# Designing a nanobody against a flavodoxin-like domain

The target is a flavodoxin-like domain-containing protein. The site covers parts of two helices and a loop leading out of the first, and the binder is a 117-residue nanobody. All structures and binding effects described here are computed, and none is measured.

Target sequence: MKIAIRYYTKSGNTRKLAEAIGRAIGVAPEDISNPLTEDVDLLFLGSSVYKAGVDKAVKRFISDLDVKVGKIVNFSSAALISGTYRQVKKLAAARGIAMADEEFHCKGSFHGLFKSHPDTVDLKNAGAFAENVVAGGK

Starting nanobody: QVQLVESGGGLVQAGGSLRLSCAASGITFPNNVTAWYRQDPGKQRALVARIFRSDLTEYDDSVKGRFTISRDNAKNTVHLQMNSLKPEDTAVYYCNAIDSDTFESYWGQGTQVTVSS

Structure prediction before any mutation:
């Protein structure tokens, strides 16, 4: 199975999740400024939300995909909402790219809320999530 | 300095078995994601089997039920048990480890597996 990890973050919270996932499955994470250069079976795609939704950079990254992506696996950190899954799924559907039903999200620090998040438990859970998706998926 | 050394390749008749081994120095298999890849002439290396630090495993669909990846933590070795071999399994097989801290990829020299009909 060919796997890539891409993330977008302003505060570094989603980068911490991407690094935990990458260490668990042995894949170097990169920010979305690095395009995919080869087909992948799984794209772990991470974003964080501060106000109304995913940043336009994430929307552009998905719209500009020019390789085959078998499935997107979403992960996110957010303080005020339950993550980015639904918004990313809509963007993926517009490109005809499948979304895994499994997704990961956790709290992230934002203006004094959830100050120590993602914490070591969040990072462990993100890694375990990723291993289970890869080991159990197609 | 990290070194991975494969062994156990060779010539075997279809339906036979081989056990590949990979010994490591400078990296520990229990702490890192480890895999076996194969390479056909003129093609890129393709994943055959992977074992995670948690002992979860992933297999290419073409080898599920026939091949088993395992790790011996005491010996710092990884193995690929290859059963019910087919001529299509003929390739060079590589041991791979990913350093969990740096994401550097390390490869062995490869071992030839040849399955005759």

Residues are numbered sequentially along each chain, with no antibody numbering scheme. On the target, the first helix includes E19 to I25, the loop runs from G26 to P29, and the second helix includes E131 to A135.

At the start, the binder's CDR1 places V33 against target I25 and G26. In CDR2, F52 rests on target I25, E131 and V134, S54 hydrogen-bonds to E131, and L56 lies along the second helix. CDR3 meets the first helix and the loop through I98, S100, D101 and F103.

Each step makes one or more swaps in the incumbent, the best design so far, and is compared with it.

## 1. S54M+I98S+D101T

With S54M+I98S+D101T, the nanobody is far less likely to bind, by the model. In the starting design, S54 hydrogen-bonds to target E131, I98 touches G26, and D101 forms a salt bridge with R23. The swaps remove a hydroxyl, a hydrophobic side chain and a charge together, and no reliable complex emerges. Any of them could be responsible. The starting design remains the incumbent.

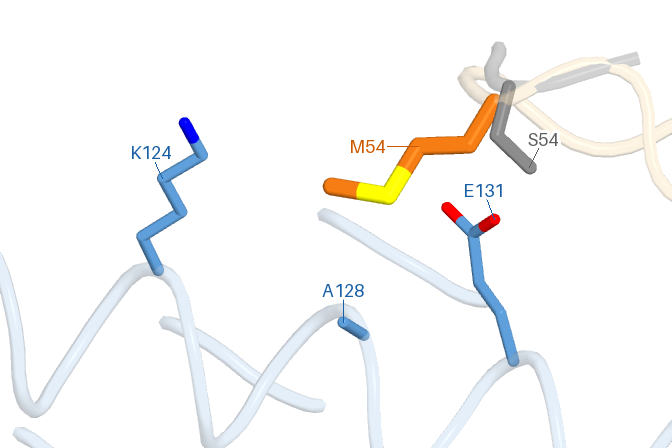
S54M near target K124, A128 and E131, with the old side chain in gray, the new one in orange and target residues in blue. Dashes in these pictures mark polar contacts in a single prediction; the text counts only contacts that most of the models share.

## 2. I98F

I98F brings a predicted gain. The isoleucine in CDR3 reaches only target G26, whereas phenylalanine extends across G26, V27 and A28. Glycine has no side chain, so a broad, flat ring plausibly fits well against this stretch of loop.

Other contacts shift too. Binder R53 meets target R23, L56 leaves N132, and F103 trades G22 and V27 for E19. I98F is carried forward.

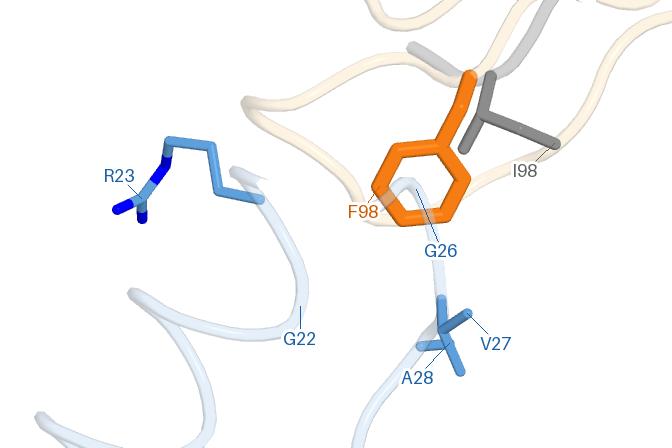
I98F beside target G22, R23, G26, V27 and A28.

## 3. F29L+E58A+S100V

Computed binding goes up with F29L+E58A+S100V. Position 29 in CDR1 has no lasting target contact with either side chain. In CDR2, E58 touches target V134, and alanine touches both V134 and A135, which may suit this nonpolar patch better than a carboxylate does. In CDR3, valine stays against target R23 but lacks the backbone hydrogen bond seen with S100.

Binder Q44 also gains a hydrogen bond to target K2, R50 gains one to the I25 backbone, and F103 returns to G22. The credit cannot be divided among the swaps, and all three enter the incumbent.

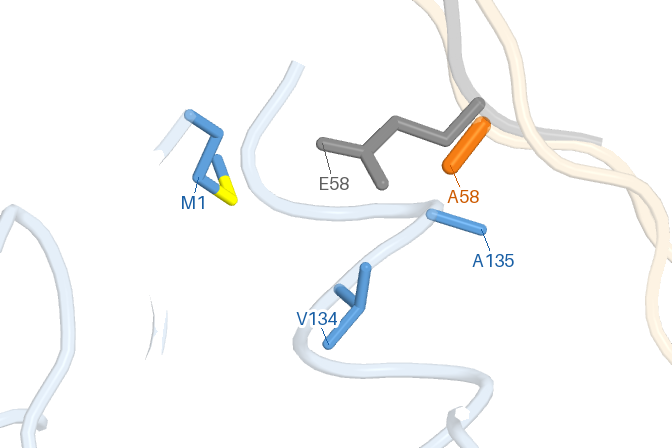
E58A with target M1, V134 and A135.

## 4. L56K+F98V+V100A

L56K+F98V+V100A is predicted to bind worse. Lysine at 56 keeps the contact with target A135 and adds a hydrogen bond to N132, but leaves E131. Valine at 98 reaches only G26, and alanine at 100 just grazes R23. Binder R50 loses its bond to the I25 backbone. Thinner coverage by CDR3 is a plausible cause, though the lysine may contribute. The incumbent stands.

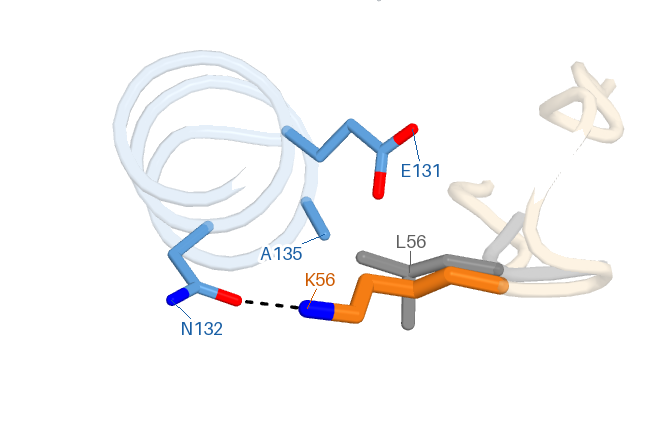
L56K alongside target E131, N132 and A135.

## 5. P30S

P30S leaves computed binding about the same. Neither proline nor serine at this CDR1 position holds a contact with the target, which fits the neutral result. Binder F98 loses touch with target A28 at no evident cost. The incumbent keeps P30.

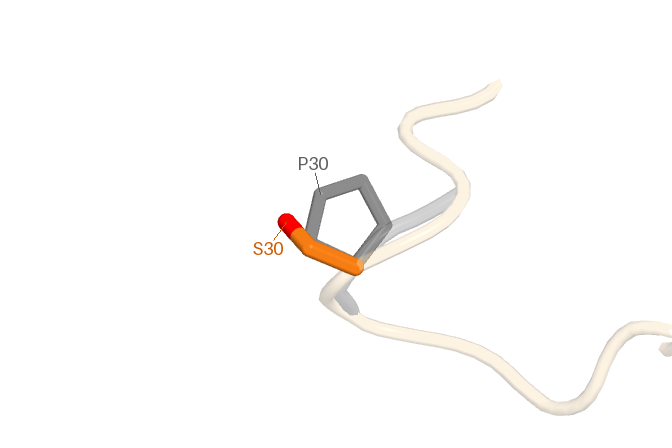
P30S, with no target residue near enough to be drawn.

## 6. F103V

F103V causes a large predicted loss. The CDR3 phenylalanine spans target E19, G22 and R23 on the helix and A28 and P29 on the loop, while valine retains only A28. A large ring can lie against both proline and the hydrocarbon portions of charged side chains, and valine appears too short to bridge them. F103 stays.

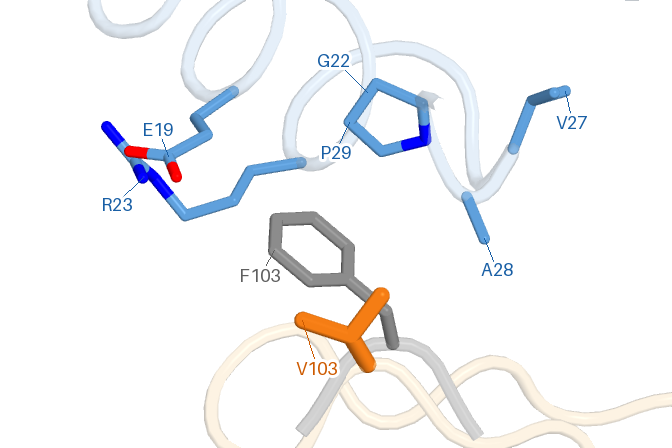
F103V among target E19, G22, R23, V27, A28 and P29.

## 7. F98Q

The F98Q variant is expected to be a weaker binder. Glutamine touches target G26 and hydrogen-bonds to its backbone, but gives up V27 and A28.

Elsewhere, binder D101 forms a salt bridge with target R23, L56 meets N132 and F103 meets G26. Binder V33 leaves G26, and Q44 and R50 lose their hydrogen bonds to the target. The new polar contacts apparently do not make up for the missing ring and the rearrangement. The incumbent retains F98.

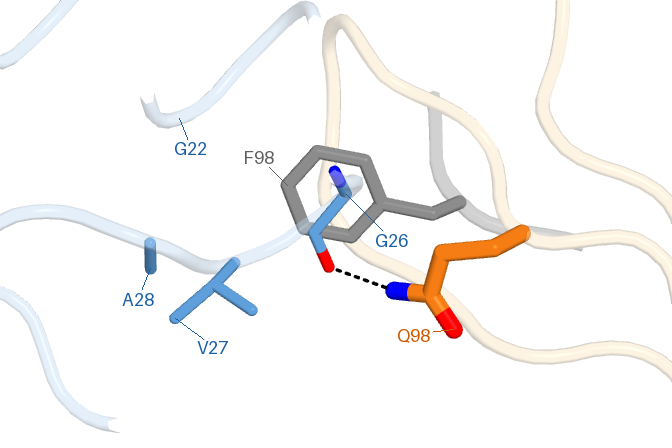
F98Q near target G22, G26, V27 and A28.

## 8. A58Y+F98Y+V100I

A58Y+F98Y+V100I is predicted to bind much worse. In the incumbent, A58 sits against target V134 and A135, F98 covers the loop, and V100 leans on R23. All three side chains grow, so crowding is possible, but the model finds no dependable arrangement in which to check this. No single swap can be blamed, and none is kept.

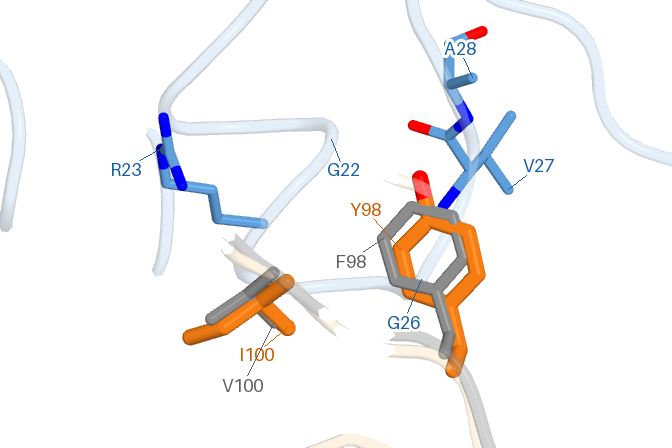
F98Y and V100I with target G22, R23, G26, V27 and A28.

## 9. F98L

With F98L, computed binding goes down sharply. Leucine touches target G26 but misses V27 and A28. Binder R50 also loses its bond to the I25 backbone, and R53 leaves R23.

Hydrophobicity alone seems insufficient here: isoleucine, valine, glutamine and leucine all stop at G26, while the flat ring reaches farther. The contacts do not explain why leucine costs more than glutamine. F98 remains.

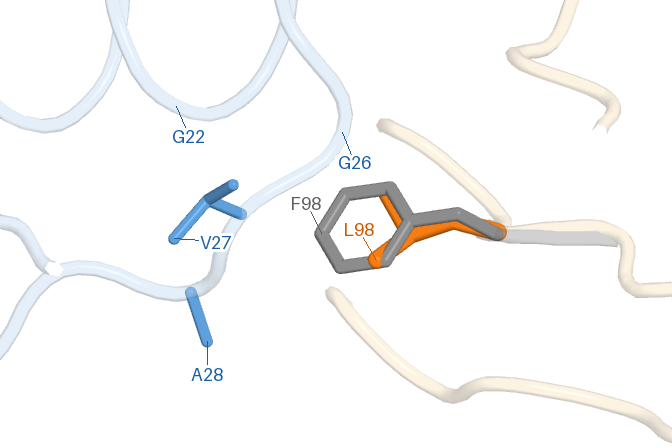
F98L next to target G22, G26, V27 and A28.

## 10. R50Y

R50Y makes the nanobody much less likely to bind, by the model. The CDR2 arginine hydrogen-bonds to the backbone of target I25, and with tyrosine no credible complex is obtained. Either the missing bond or the poor fit of a rigid ring could account for this, and this step alone cannot separate them. The incumbent is unchanged.

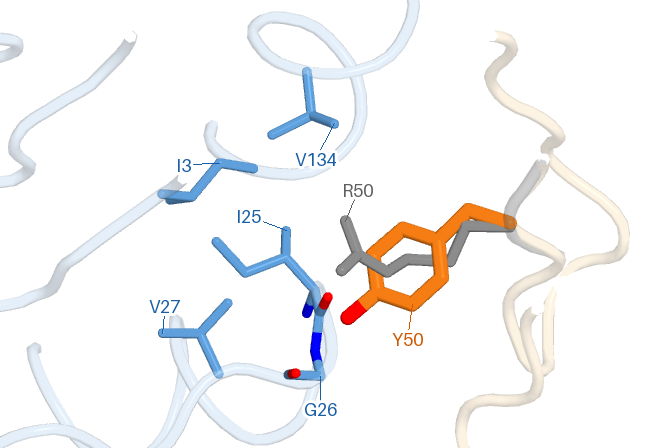
R50Y laid onto the earlier design's pose, with target I3, I25, G26, V27 and V134.

## 11. F52Y+T57F+V100A

A large predicted loss follows F52Y+T57F+V100A. The direct contacts hardly change: Y52 still meets target I25, E131 and V134, F57 brushes A135 as threonine does, and A100 touches R23. However, binder A58 comes away from V134 and A135, and R50 loses its bond to I25. The added bulk may displace CDR2, but the swaps are not separated. All three are dropped.

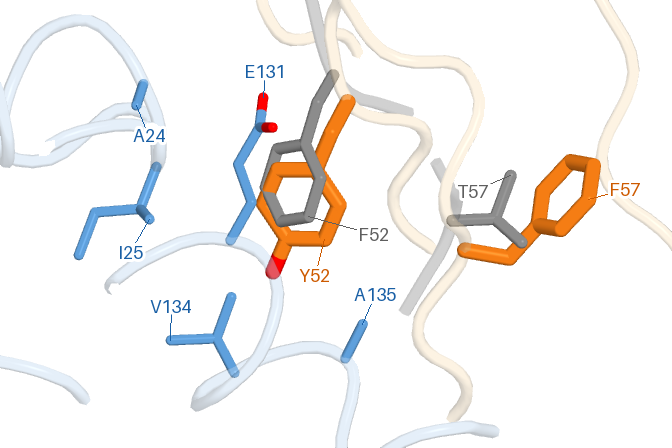
F52Y and T57F near target A24, I25, E131, V134 and A135.

## 12. R50S

R50S is expected to be a stronger binder. Serine gives up the hydrogen bond to the target's I25 backbone and makes no lasting contact of its own. The binder's framework now engages target M1: L47 rests against it and forms a backbone-to-backbone hydrogen bond, while D60 also bonds to its backbone. Binder F103 loses G22.

A small residue at 50 may let the framework settle against the target's N-terminus. The arginine's bond is evidently dispensable, so the tyrosine result more likely reflects bulk or shape. R50S joins the incumbent.

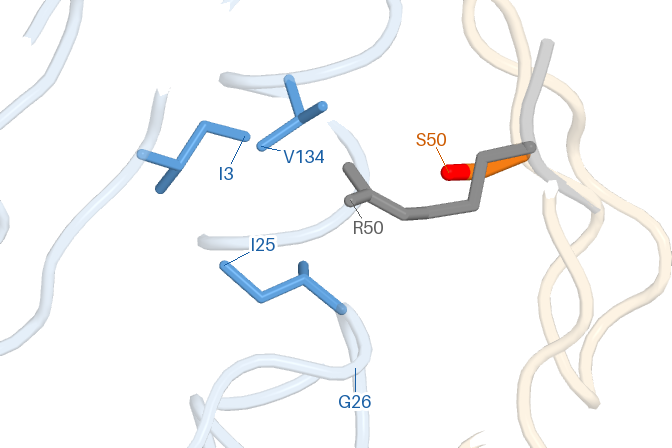
R50S with target I3, I25, G26 and V134.

## 13. R53M+T57I+F103H

Computed binding goes down with R53M+T57I+F103H. Methionine removes a positive charge close to target R23 but only skims R23, A24 and E131. Position 57 still just brushes A135. Histidine at 103 keeps E19 but loses R23, A28 and P29, and binder D60 no longer nestles against M1.

The smaller, more polar ring is a likely cause, given F103V, although any benefit or harm from the other swaps is hidden. The incumbent stands.

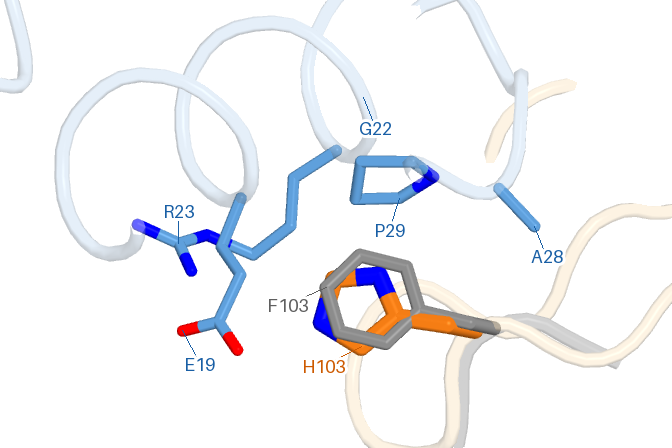
F103H beside target E19, G22, R23, A28 and P29.

## 14. F103E

F103E is predicted to bind far worse. Phenylalanine covers target E19, R23, A28 and P29, while the glutamate variant has no trustworthy placement on the target. Although a carboxylate could in principle pair with R23, it would also approach E19 and offers little nonpolar surface. This fits a need for a broad hydrophobic ring, and F103 is retained.

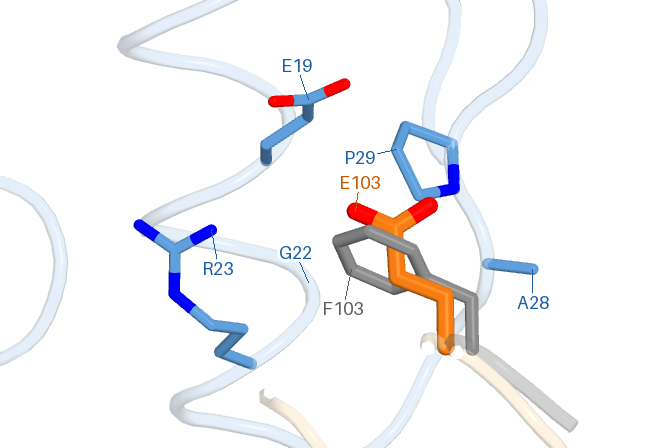
F103E laid onto the earlier design's pose, with target E19, G22, R23, A28 and P29.

## 15. A58S

A58S gives a predicted loss. Serine keeps alanine's contacts with target V134 and A135 and adds a hydrogen bond to the V134 backbone, while binder D60 loses its close fit against M1. The cost of stripping water from a hydroxyl on this nonpolar patch may outweigh the new bond. A58 stays.

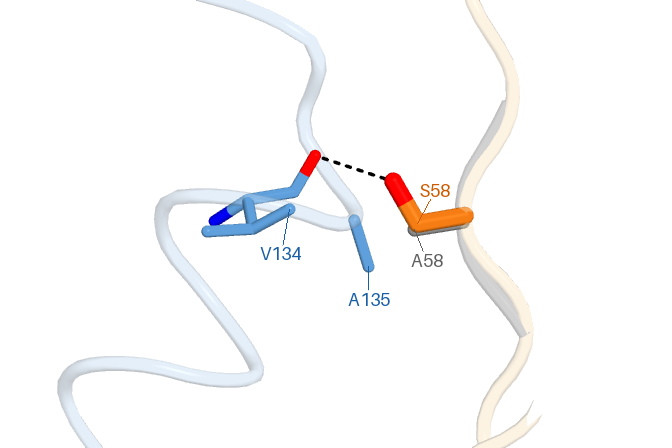
A58S against target V134 and A135.

## 16. F52K

The F52K variant is expected to be a much weaker binder. Phenylalanine links the two target helices through I25, E131 and V134, and with lysine the model settles on no convincing complex. A charged, flexible chain probably cannot replace the ring against I25 and V134, even with E131 nearby as a possible partner. The incumbent keeps F52.

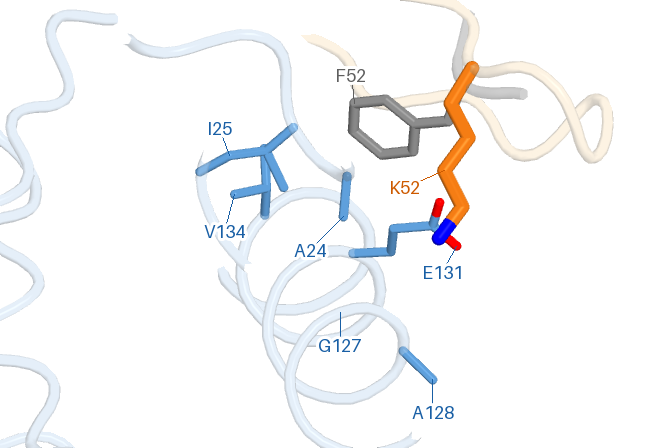
F52K laid onto the earlier design's pose, with target A24, I25, G127, A128, E131 and V134.

## 17. V100S

V100S is predicted to bind about as well as the incumbent. Serine stays against target R23 and restores the backbone hydrogen bond, and binder R53 is no longer close to R23. Either residue seems acceptable, which suggests that S100V may have contributed little in step 3. The incumbent retains V100.

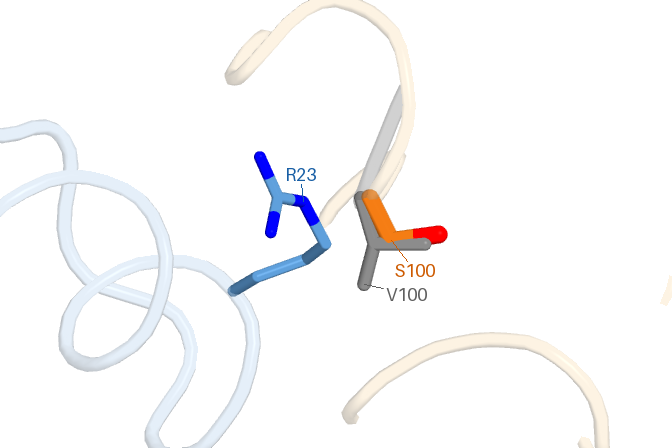
V100S beside target R23.

## The best design

The best design comes from step 12 and carries F29L+R50S+E58A+I98F+S100V. It is predicted to bind far better than the starting nanobody, and its interface is modelled with confidence.

Final nanobody: QVQLVESGGGLVQAGGSLRLSCAASGITLPNNVTAWYRQDPGKQRALVASIFRSDLTAYDDSVKGRFTISRDNAKNTVHLQMNSLKPEDTAVYYCNAFDVDTFESYWGQGTQVTVSS

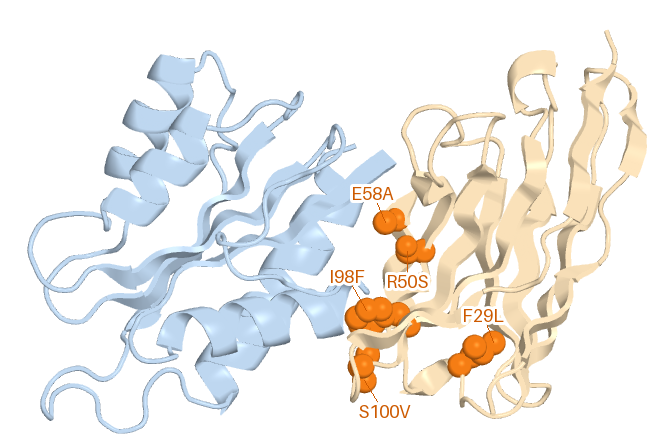
The whole final complex, with the target in pale blue, the binder in pale orange and side chains that differ from the start as orange spheres.

## What this target wants from a binder

The predictions favor three phenylalanines on the binder. F52 bridges the helices at target I25, E131 and V134, F98 covers the loop from G26 to A28, and F103 spans E19, R23, A28 and P29. Each has single-swap support. Tyrosine at 52 or 98 appears only in losing combinations, so its own effect is unresolved.

Small side chains are favored at two CDR2 positions. Alanine at 58 suits target V134 and A135, and serine at 50 accompanies the engagement of target M1 by framework L47 and D60, with A46 against K2. Binder V33, S54 and L56 also sit in the interface, but none is tested alone. Position 30 tolerates proline or serine, and position 100 valine or serine. The like-charge pairing of binder R53 with target R23 remains an open question.

The predictions argue against aliphatic or polar replacements for the rings at 98 and 103, lysine at 52, tyrosine at 50, and trading nonpolar fit for an extra hydrogen bond at 58 or 98.